Interviewer: The target is a phage tail assembly protein, with this sequence: MADKPLKNRTVKLIDGTEIEVRPLKLSLLRPFMSKFALLSSVSEDNDKSMDILIECAQIAMKQFKPELAEDRAALEELLDLPTVYEIIDAASGVQNNETSAVLTSLTK

The starting binder is: NNFANMSKKGIALLYYSIKIYLASIKIILDSKDPEKKKKARELAKENEKIVEKLMNDPDVDLKEILRELEEIKEELKKLQ

Here is the predicted structure of the unmutated complex.
Amino acid sequence: MADKPLKNRTVKLIDGTEIEVRPLKLSLLRPFMSKFALLSSVSEDNDKSMDILIECAQIAMKQFKPELAEDRAALEELLDLPTVYEIIDAASGVQNNETSAVLTSLTK
Amino acid sequence: NNFANMSKKGIALLYYSIKIYLASIKIILDSKDPEKKKKARELAKENEKIVEKLMNDPDVDLKEILRELEEIKEELKKLQ
Repeated sequence: MADKPLKNRTVKLIDGTEIEVRPLKLSLLRPFMSKFALLSSVSEDNDKSMDILIECAQIAMKQFKPELAEDRAALEELLDLPTVYEIIDAASGVQNNETSAVLTSLTK
Repeated sequence: NNFANMSKKGIALLYYSIKIYLASIKIILDSKDPEKKKKARELAKENEKIVEKLMNDPDVDLKEILRELEEIKEELKKLQ
């Protein structure tokens, strides 16, 4: 078995495809946050909210599985709302032990 | 937005804010209770203002940002 340098979280898409996920690199975090912040202004419109959520997932997929990020329609066939939430949660990175340790240091 | 000037603690708080914001969005979209949806929208807007301070105010107190985000998290727990 090949050595793994790090343990990665995985998310399973609705067709069973597994992708490795981790906190977004900063170059993707910026466009991601710009889209994600729009949700509060459109939250009463379910269609616009879902469109923005899928766009956020598509941005995250540029890091996790770039080939899926290029075709929005194909990506939508692999996503449901729970899966979109999982992708966005992984992009936040808080479950990562390093991020959690940094946040804990602020409580002192 | 230039993340190069943010500390590691500031970046960790940005990540934390995304997680808390997602919890708000889940309530807004999935709850059947209009009052819970309304409160979650208000908390999401508060979260956005905290993120704006974090990203744009060079004098921001990172411990205070964490406290404000924790308060939002606790309010969201009451809605679940």

Designer: Every structure and outcome here is predicted, and none rests on a measurement.

Interviewer: Would the binder mutation Asn1 to Leu be a gain or a loss for binding?

Designer: A predicted loss. Either residue, at the binder's tip, only grazes the target's Arg30, so the hydrophobic leucine finds nothing new to cover. Farther off, binder Ala12 loses contact with target Leu103.

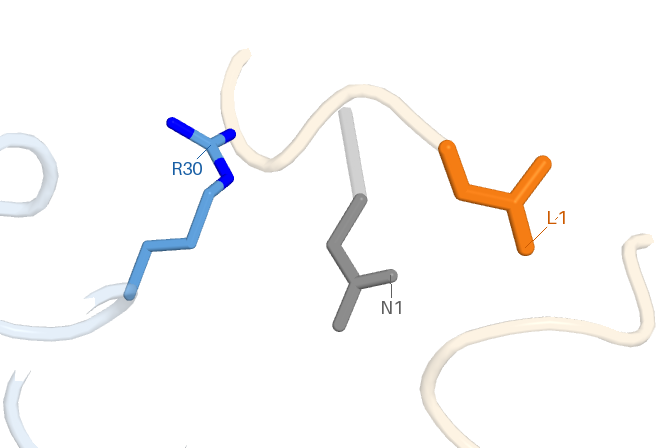
Binder Asn1 to Leu near target Arg30, with the old side chain gray, the new one orange and the target blue. In every panel, a dashed line is a polar contact in that particular model; some don't hold up in repeat predictions, and the text doesn't count them.

Interviewer: Does the Tyr15 to Trp variant lose or gain affinity?

Designer: It is predicted to lose a great deal. Tyrosine, on the binder's first helix, rests against the target's Pro23, Leu29 and Ser92 and hydrogen-bonds to its Leu24 backbone. Tryptophan may be too bulky there, but it has no reliable pose to inspect.

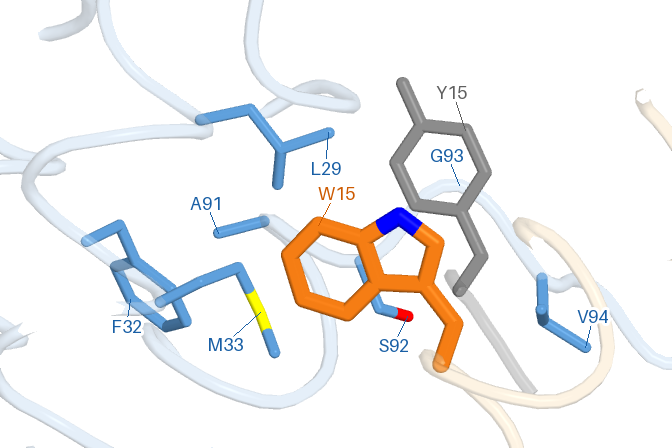
Binder Tyr15 to Trp, with target Leu29, Phe32, Met33 and Ser92.

Interviewer: What's the binding verdict on Asp30 to Trp?

Designer: Unfavorable, with much weaker binding predicted. The aspartate hydrogen-bonds to target Tyr85, whereas tryptophan leans on target Leu81. That hydrophobic contact seems a poor substitute for a polar partner to the tyrosine.

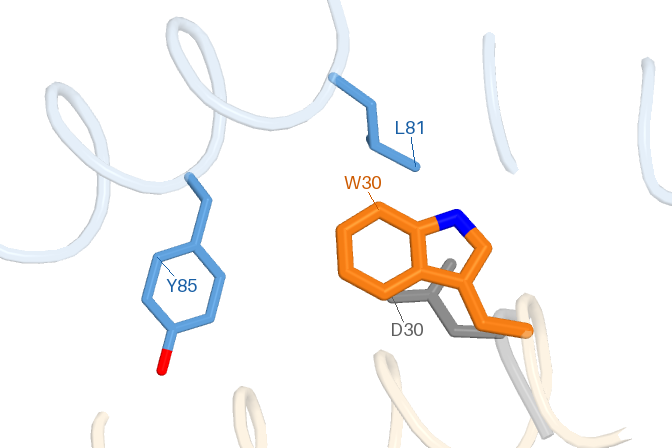
Binder Asp30 to Trp beside target Leu81 and Tyr85.

Interviewer: Is Leu13 to Tyr better, worse or the same as the running best?

Designer: Far worse, as modelled. Leucine on the first helix meets the target's Leu103 and Leu106. A larger ring with a hydroxyl may fit that greasy patch badly, though the tyrosine cannot be placed with confidence.

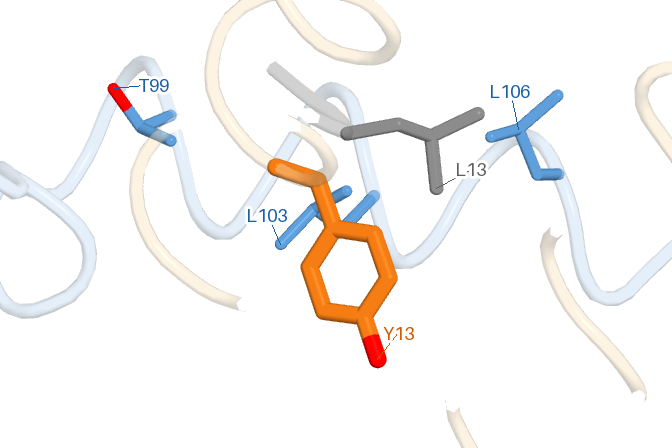
Binder Leu13 to Tyr, laid onto the earlier pose, with target Thr99, Leu103 and Leu106.

Interviewer: Predict the consequence of Phe3 to Leu, Glu48 to Gln and Leu66 to His together for target engagement.

Designer: Probably stronger engagement, and this becomes the running best. In the binder's opening loop, Leu3 keeps the contacts with target Leu29 and Arg30. On its second helix, Gln48 stays against target Ala37 but drops the hydrogen bond to target Ser40. On its third, His66 reaches target Thr107 as well as Leu106. Binder Lys45 also meets target Ser40, while binder Arg41 loses its hydrogen bond to target Ser43. No single mutation can take the credit.

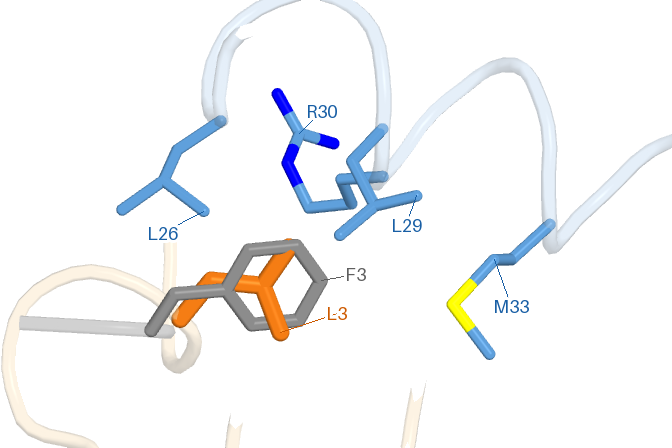
Binder Phe3 to Leu among target Leu26, Leu29, Arg30 and Met33.

Interviewer: On that design, would Asn1 to Trp be a gain or a loss?

Designer: A computed loss. Tryptophan lies against target Arg30, which asparagine hardly reaches, so the contacts don't explain the decline.

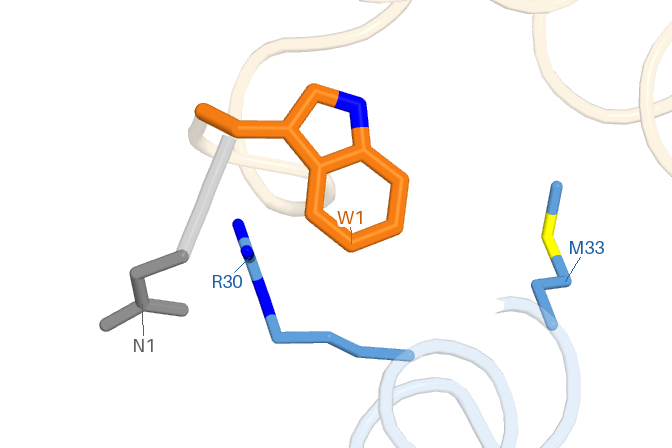
Binder Asn1 to Trp near target Arg30 and Met33, with the old binder laid onto the new pose.

Interviewer: Does Ile18 to Met lose or gain affinity relative to the running best?

Designer: It loses predicted affinity. Isoleucine, midway along the first helix, sits among the target's Phe32, Met33, Phe36 and Ser92. Methionine keeps those and adds target Leu29, but a compact, branched side chain may fit this largely hydrophobic site better than a flexible one.

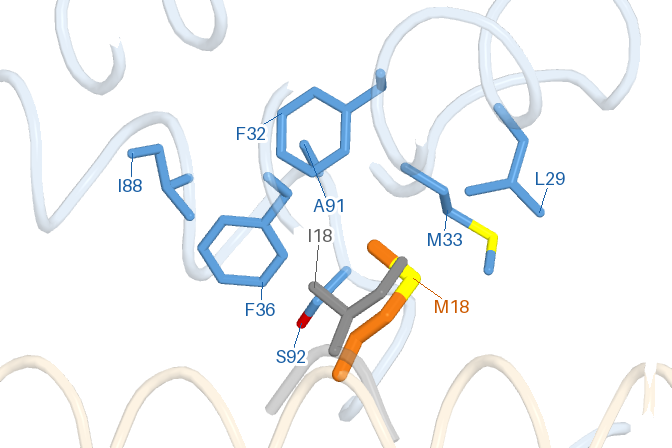
Binder Ile18 to Met among target Leu29, Phe32, Met33, Phe36 and Ser92.

Interviewer: What's the verdict on Arg41 to Lys?

Designer: Indifferent, with no real change predicted, so arginine stays. From the second helix it touches the target's Ser43 and Glu44, forming a salt bridge with the latter. Lysine keeps the charge but only skims this patch, suggesting that the bridge itself is dispensable.

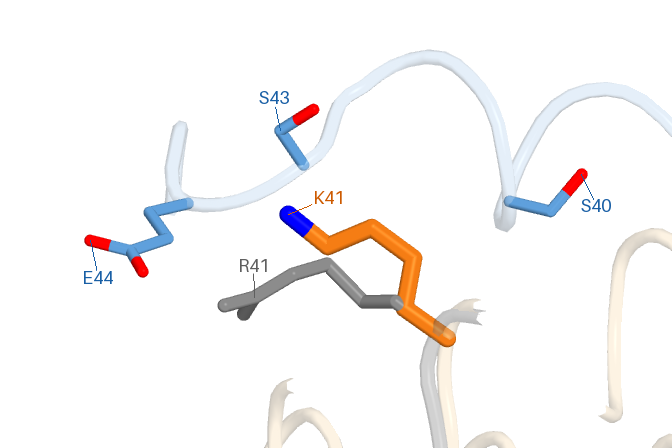
Binder Arg41 to Lys near target Ser40, Ser43 and Glu44.

Interviewer: Is Ala44 to Ser better, worse or the same?

Designer: Far worse in the prediction. This second-helix alanine just brushes target Ser40, and serine makes no lasting contact. Among other shifts, binder Ile11 leaves target Leu26, and binder Tyr21 loses contacts with target Phe36 and Ala37. Serine favors helices less than alanine does, so the harm may be indirect.

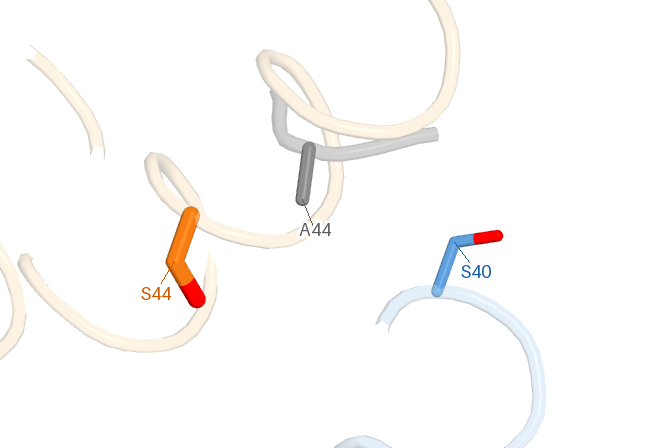
Binder Ala44 to Ser beside target Ser40.

Interviewer: What would Tyr15 to Arg do to target engagement?

Designer: Probably strengthen it, and the mutation is carried forward. Arginine keeps the hydrogen bond to the target's Leu24 backbone and adds one to its Ser92 backbone, trading contact with target Pro23 and Leu29 for Thr99. A long side chain tipped with hydrogen-bond donors plausibly suits the backbone carbonyls here.

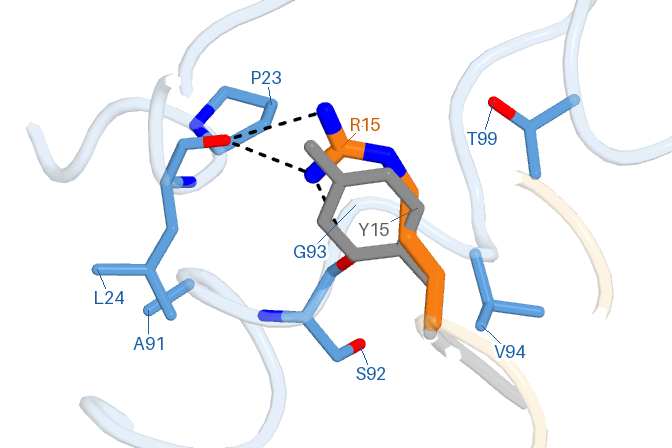
Binder Tyr15 to Arg, with target Pro23, Leu24, Ser92, Gly93 and Thr99.

Interviewer: Would Leu3 to Ile be a gain or a loss?

Designer: An expected loss. The side chain stays on target Arg30 but moves from target Leu29 to Met33, and binder Tyr21 loses hydrogen bonds to the target backbone. Both phenylalanine and leucine reach Leu29, so branching nearer the main chain may spoil that fit.

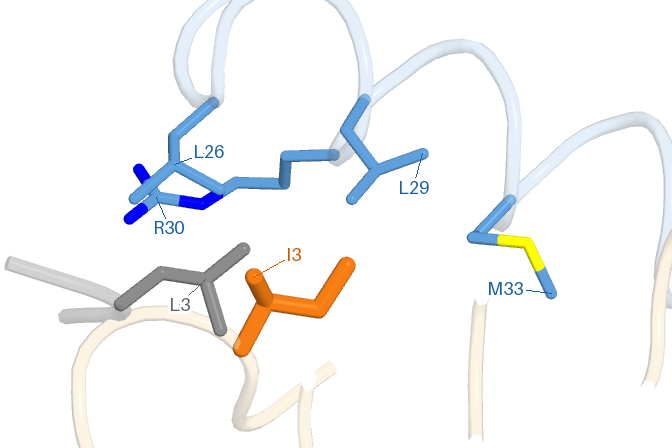
Binder Leu3 to Ile near target Leu29, Arg30 and Met33.

Interviewer: Does combining Asn1 to Trp, Ile18 to Phe and Lys45 to Ser lose or gain affinity?

Designer: Predicted affinity falls sharply. Binder positions 1 and 18 keep their partners, position 45 loses a faint touch on target Ser40, and binder Tyr21 loses hydrogen bonds to the target's Phe36 and Ser40 backbones. Phenylalanine might crowd its site, but Trp1 is already unfavorable alone, and this trial cannot divide the blame.

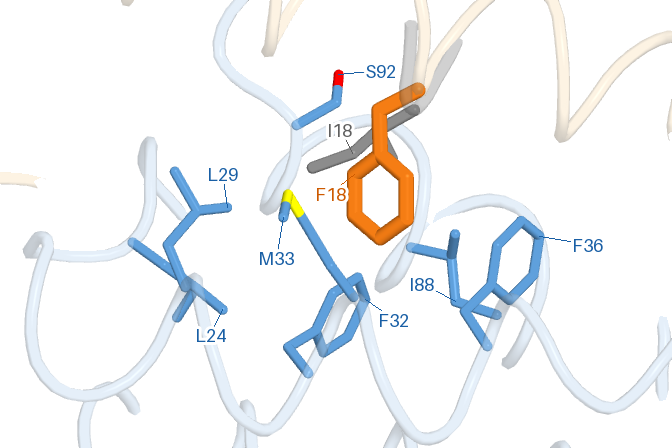
Binder Ile18 to Phe among target Phe32, Met33, Phe36 and Ser92.

Interviewer: What's the verdict on Lys9 to Glu, Leu14 to Val and Lys73 to Glu together?

Designer: Unfavorable, with weaker binding expected. Binder Glu9 still meets target Val102 and Leu106, binder Val14 still meets target Met33, and position 73 has no stable contact either way. Binder Lys8 loses its salt bridge to target Glu98. The charge reversals or the smaller valine could be responsible.

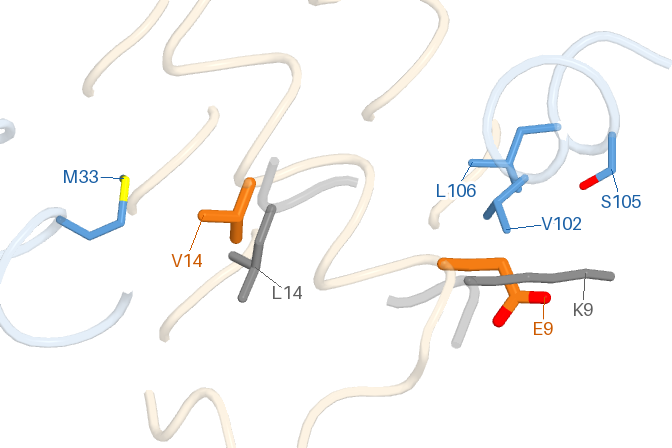
Binder Lys9 to Glu and Leu14 to Val, with target Met33, Val102 and Leu106.

Interviewer: Is Ala4 to Asp better, worse or the same as the running best?

Designer: Worse, as computed. Alanine in the opening loop has no steady partner, while aspartate forms a salt bridge with target Arg30. However, binder Arg15 leaves target Gly93 and binder Tyr21 loses hydrogen bonds to the target backbone, so shifts elsewhere may outweigh the new bridge.

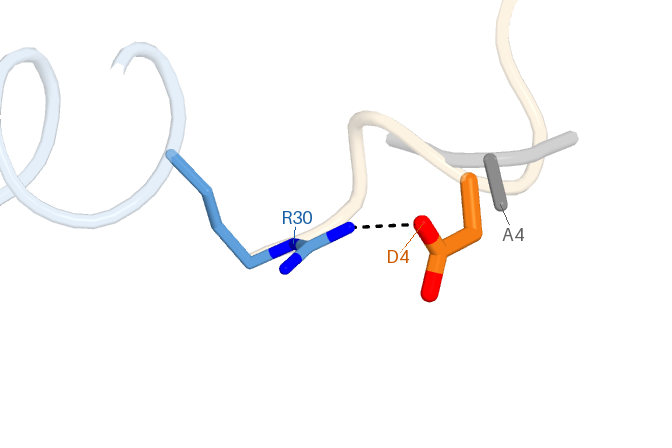
Binder Ala4 to Asp near target Arg30, with the old binder laid onto the new pose.

Interviewer: Predict how Arg41 to Ile affects engagement.

Designer: Probably much weaker engagement. The salt bridge to target Glu44 goes, and isoleucine scarcely reaches that residue or target Ser43. Since lysine is tolerated, this polar patch seems to prefer a long, positive side chain to a branched hydrophobic one.

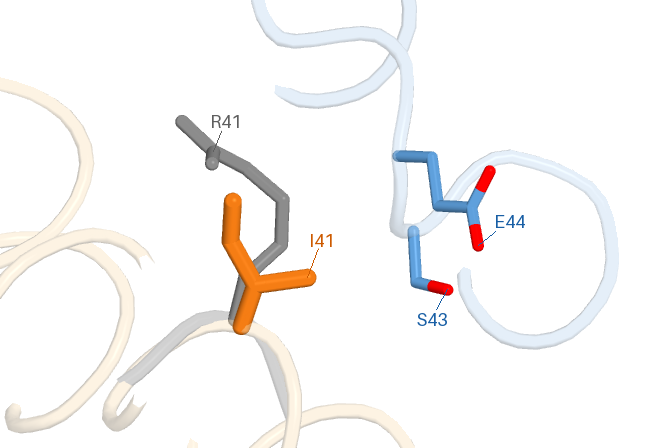
Binder Arg41 to Ile near target Ser43 and Glu44, with the old binder laid onto the new pose.

Interviewer: Would Lys19 to Arg be a gain or a loss?

Designer: A large predicted loss. From the first helix, both form a salt bridge with target Asp89 and touch target Val94, so the local contacts don't explain it. Binder Lys8 and Arg15 lose target Glu98 and Gly93 respectively, hinting that the broader tip shifts the helix.

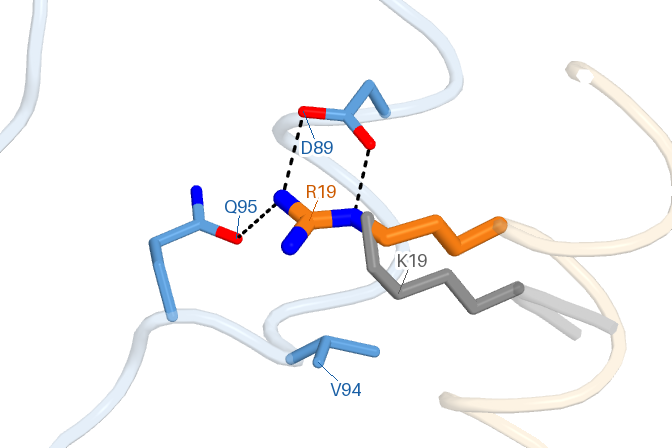
Binder Lys19 to Arg beside target Asp89, Val94 and Gln95.

Interviewer: Does Tyr21 to Gly lose or gain affinity?

Designer: It gains predicted affinity and becomes the running best. Tyrosine lies against the target's Phe36, Ala37 and Ser40 and hydrogen-bonds to their backbones, whereas glycine barely reaches Phe36. Some other contacts go too, but binder Arg15, Ile25 and Leu29 now meet target Leu29, Leu53 and Asn46 respectively. Removing the ring may let the first helix settle better. It also cautions against blaming earlier losses on Tyr21's hydrogen bonds.

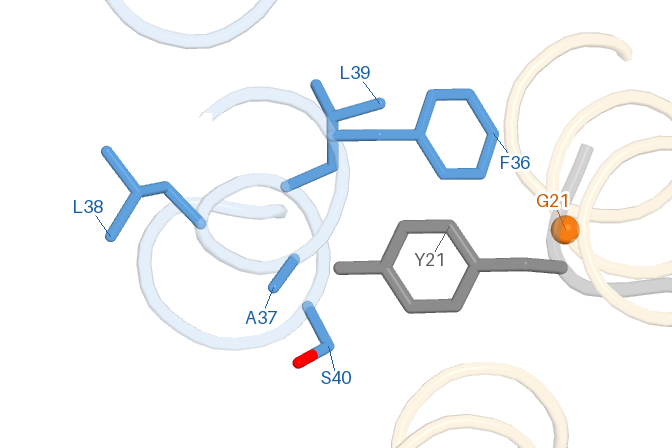
Binder Tyr21 to Gly beside target Phe36, Ala37 and Ser40.

Interviewer: What's the verdict on Ala4 to Asp in this new background?

Designer: Indifferent, with no real change predicted, so alanine stays. Aspartate now only grazes target Arg30, with no salt bridge and no contacts altered elsewhere. A mutation's effect can evidently depend on the rest of the design.

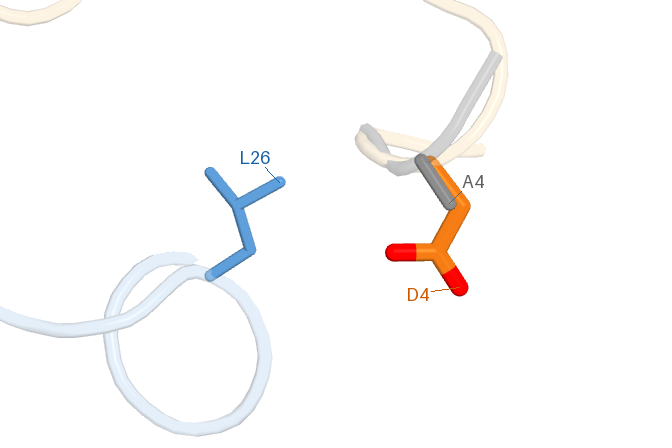
Binder Ala4 to Asp, shown with target Leu26.

Interviewer: Is Arg15 to Met better, worse or the same?

Designer: Worse, by prediction. Methionine touches the target's Pro23 and Ser92 but cannot donate arginine's hydrogen bonds to the Leu24 and Ser92 backbones. That supports the idea that this site rewards well-placed donors as well as packing.

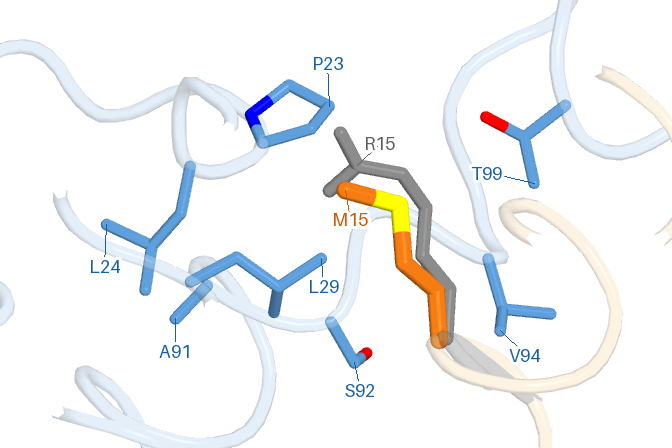
Binder Arg15 to Met, with target Pro23, Leu24, Leu29 and Ser92.

Interviewer: Which design is best overall?

Designer: The one carrying Phe3 to Leu, Tyr15 to Arg, Tyr21 to Gly, Glu48 to Gln and Leu66 to His. It is predicted to bind far better than the start, with a confidently modelled interface. Its sequence is: NNLANMSKKGIALLRYSIKIGLASIKIILDSKDPEKKKKARELAKENQKIVEKLMNDPDVDLKEIHRELEEIKEELKKLQ

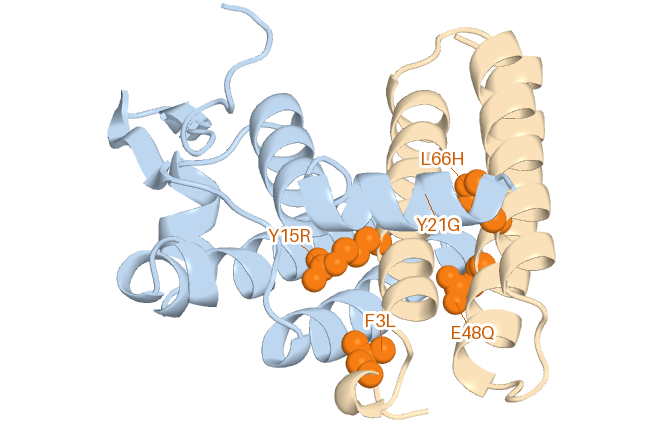
The final complex, with the target pale blue, the binder pale orange and the side chains that differ from the start as orange spheres.

Interviewer: What does this target want from a binder?

Designer: The predictions favor an interface carried by the binder's first helix. It needs medium-sized hydrophobic side chains, with Leu13 against target Leu103 and Leu106, and Ile18 against target Phe32, Met33 and Phe36. Its polar anchors are Arg15 for the target's Leu24 and Ser92 backbones, Lys19 for target Asp89, and Asp30 for target Tyr85. At binder position 21, glycine is preferred to tyrosine.

Elsewhere on the binder, they favor a long positive residue at 41, alanine over serine at 44, and Leu3, Gln48 and His66 as a group. They argue against tyrosine at 13, tryptophan at 15 or 30, methionine at 15 or 18, and hydrophobic replacements at 1 or 41. Even conservative swaps, such as Leu3 to Ile and Lys19 to Arg, are predicted to weaken binding.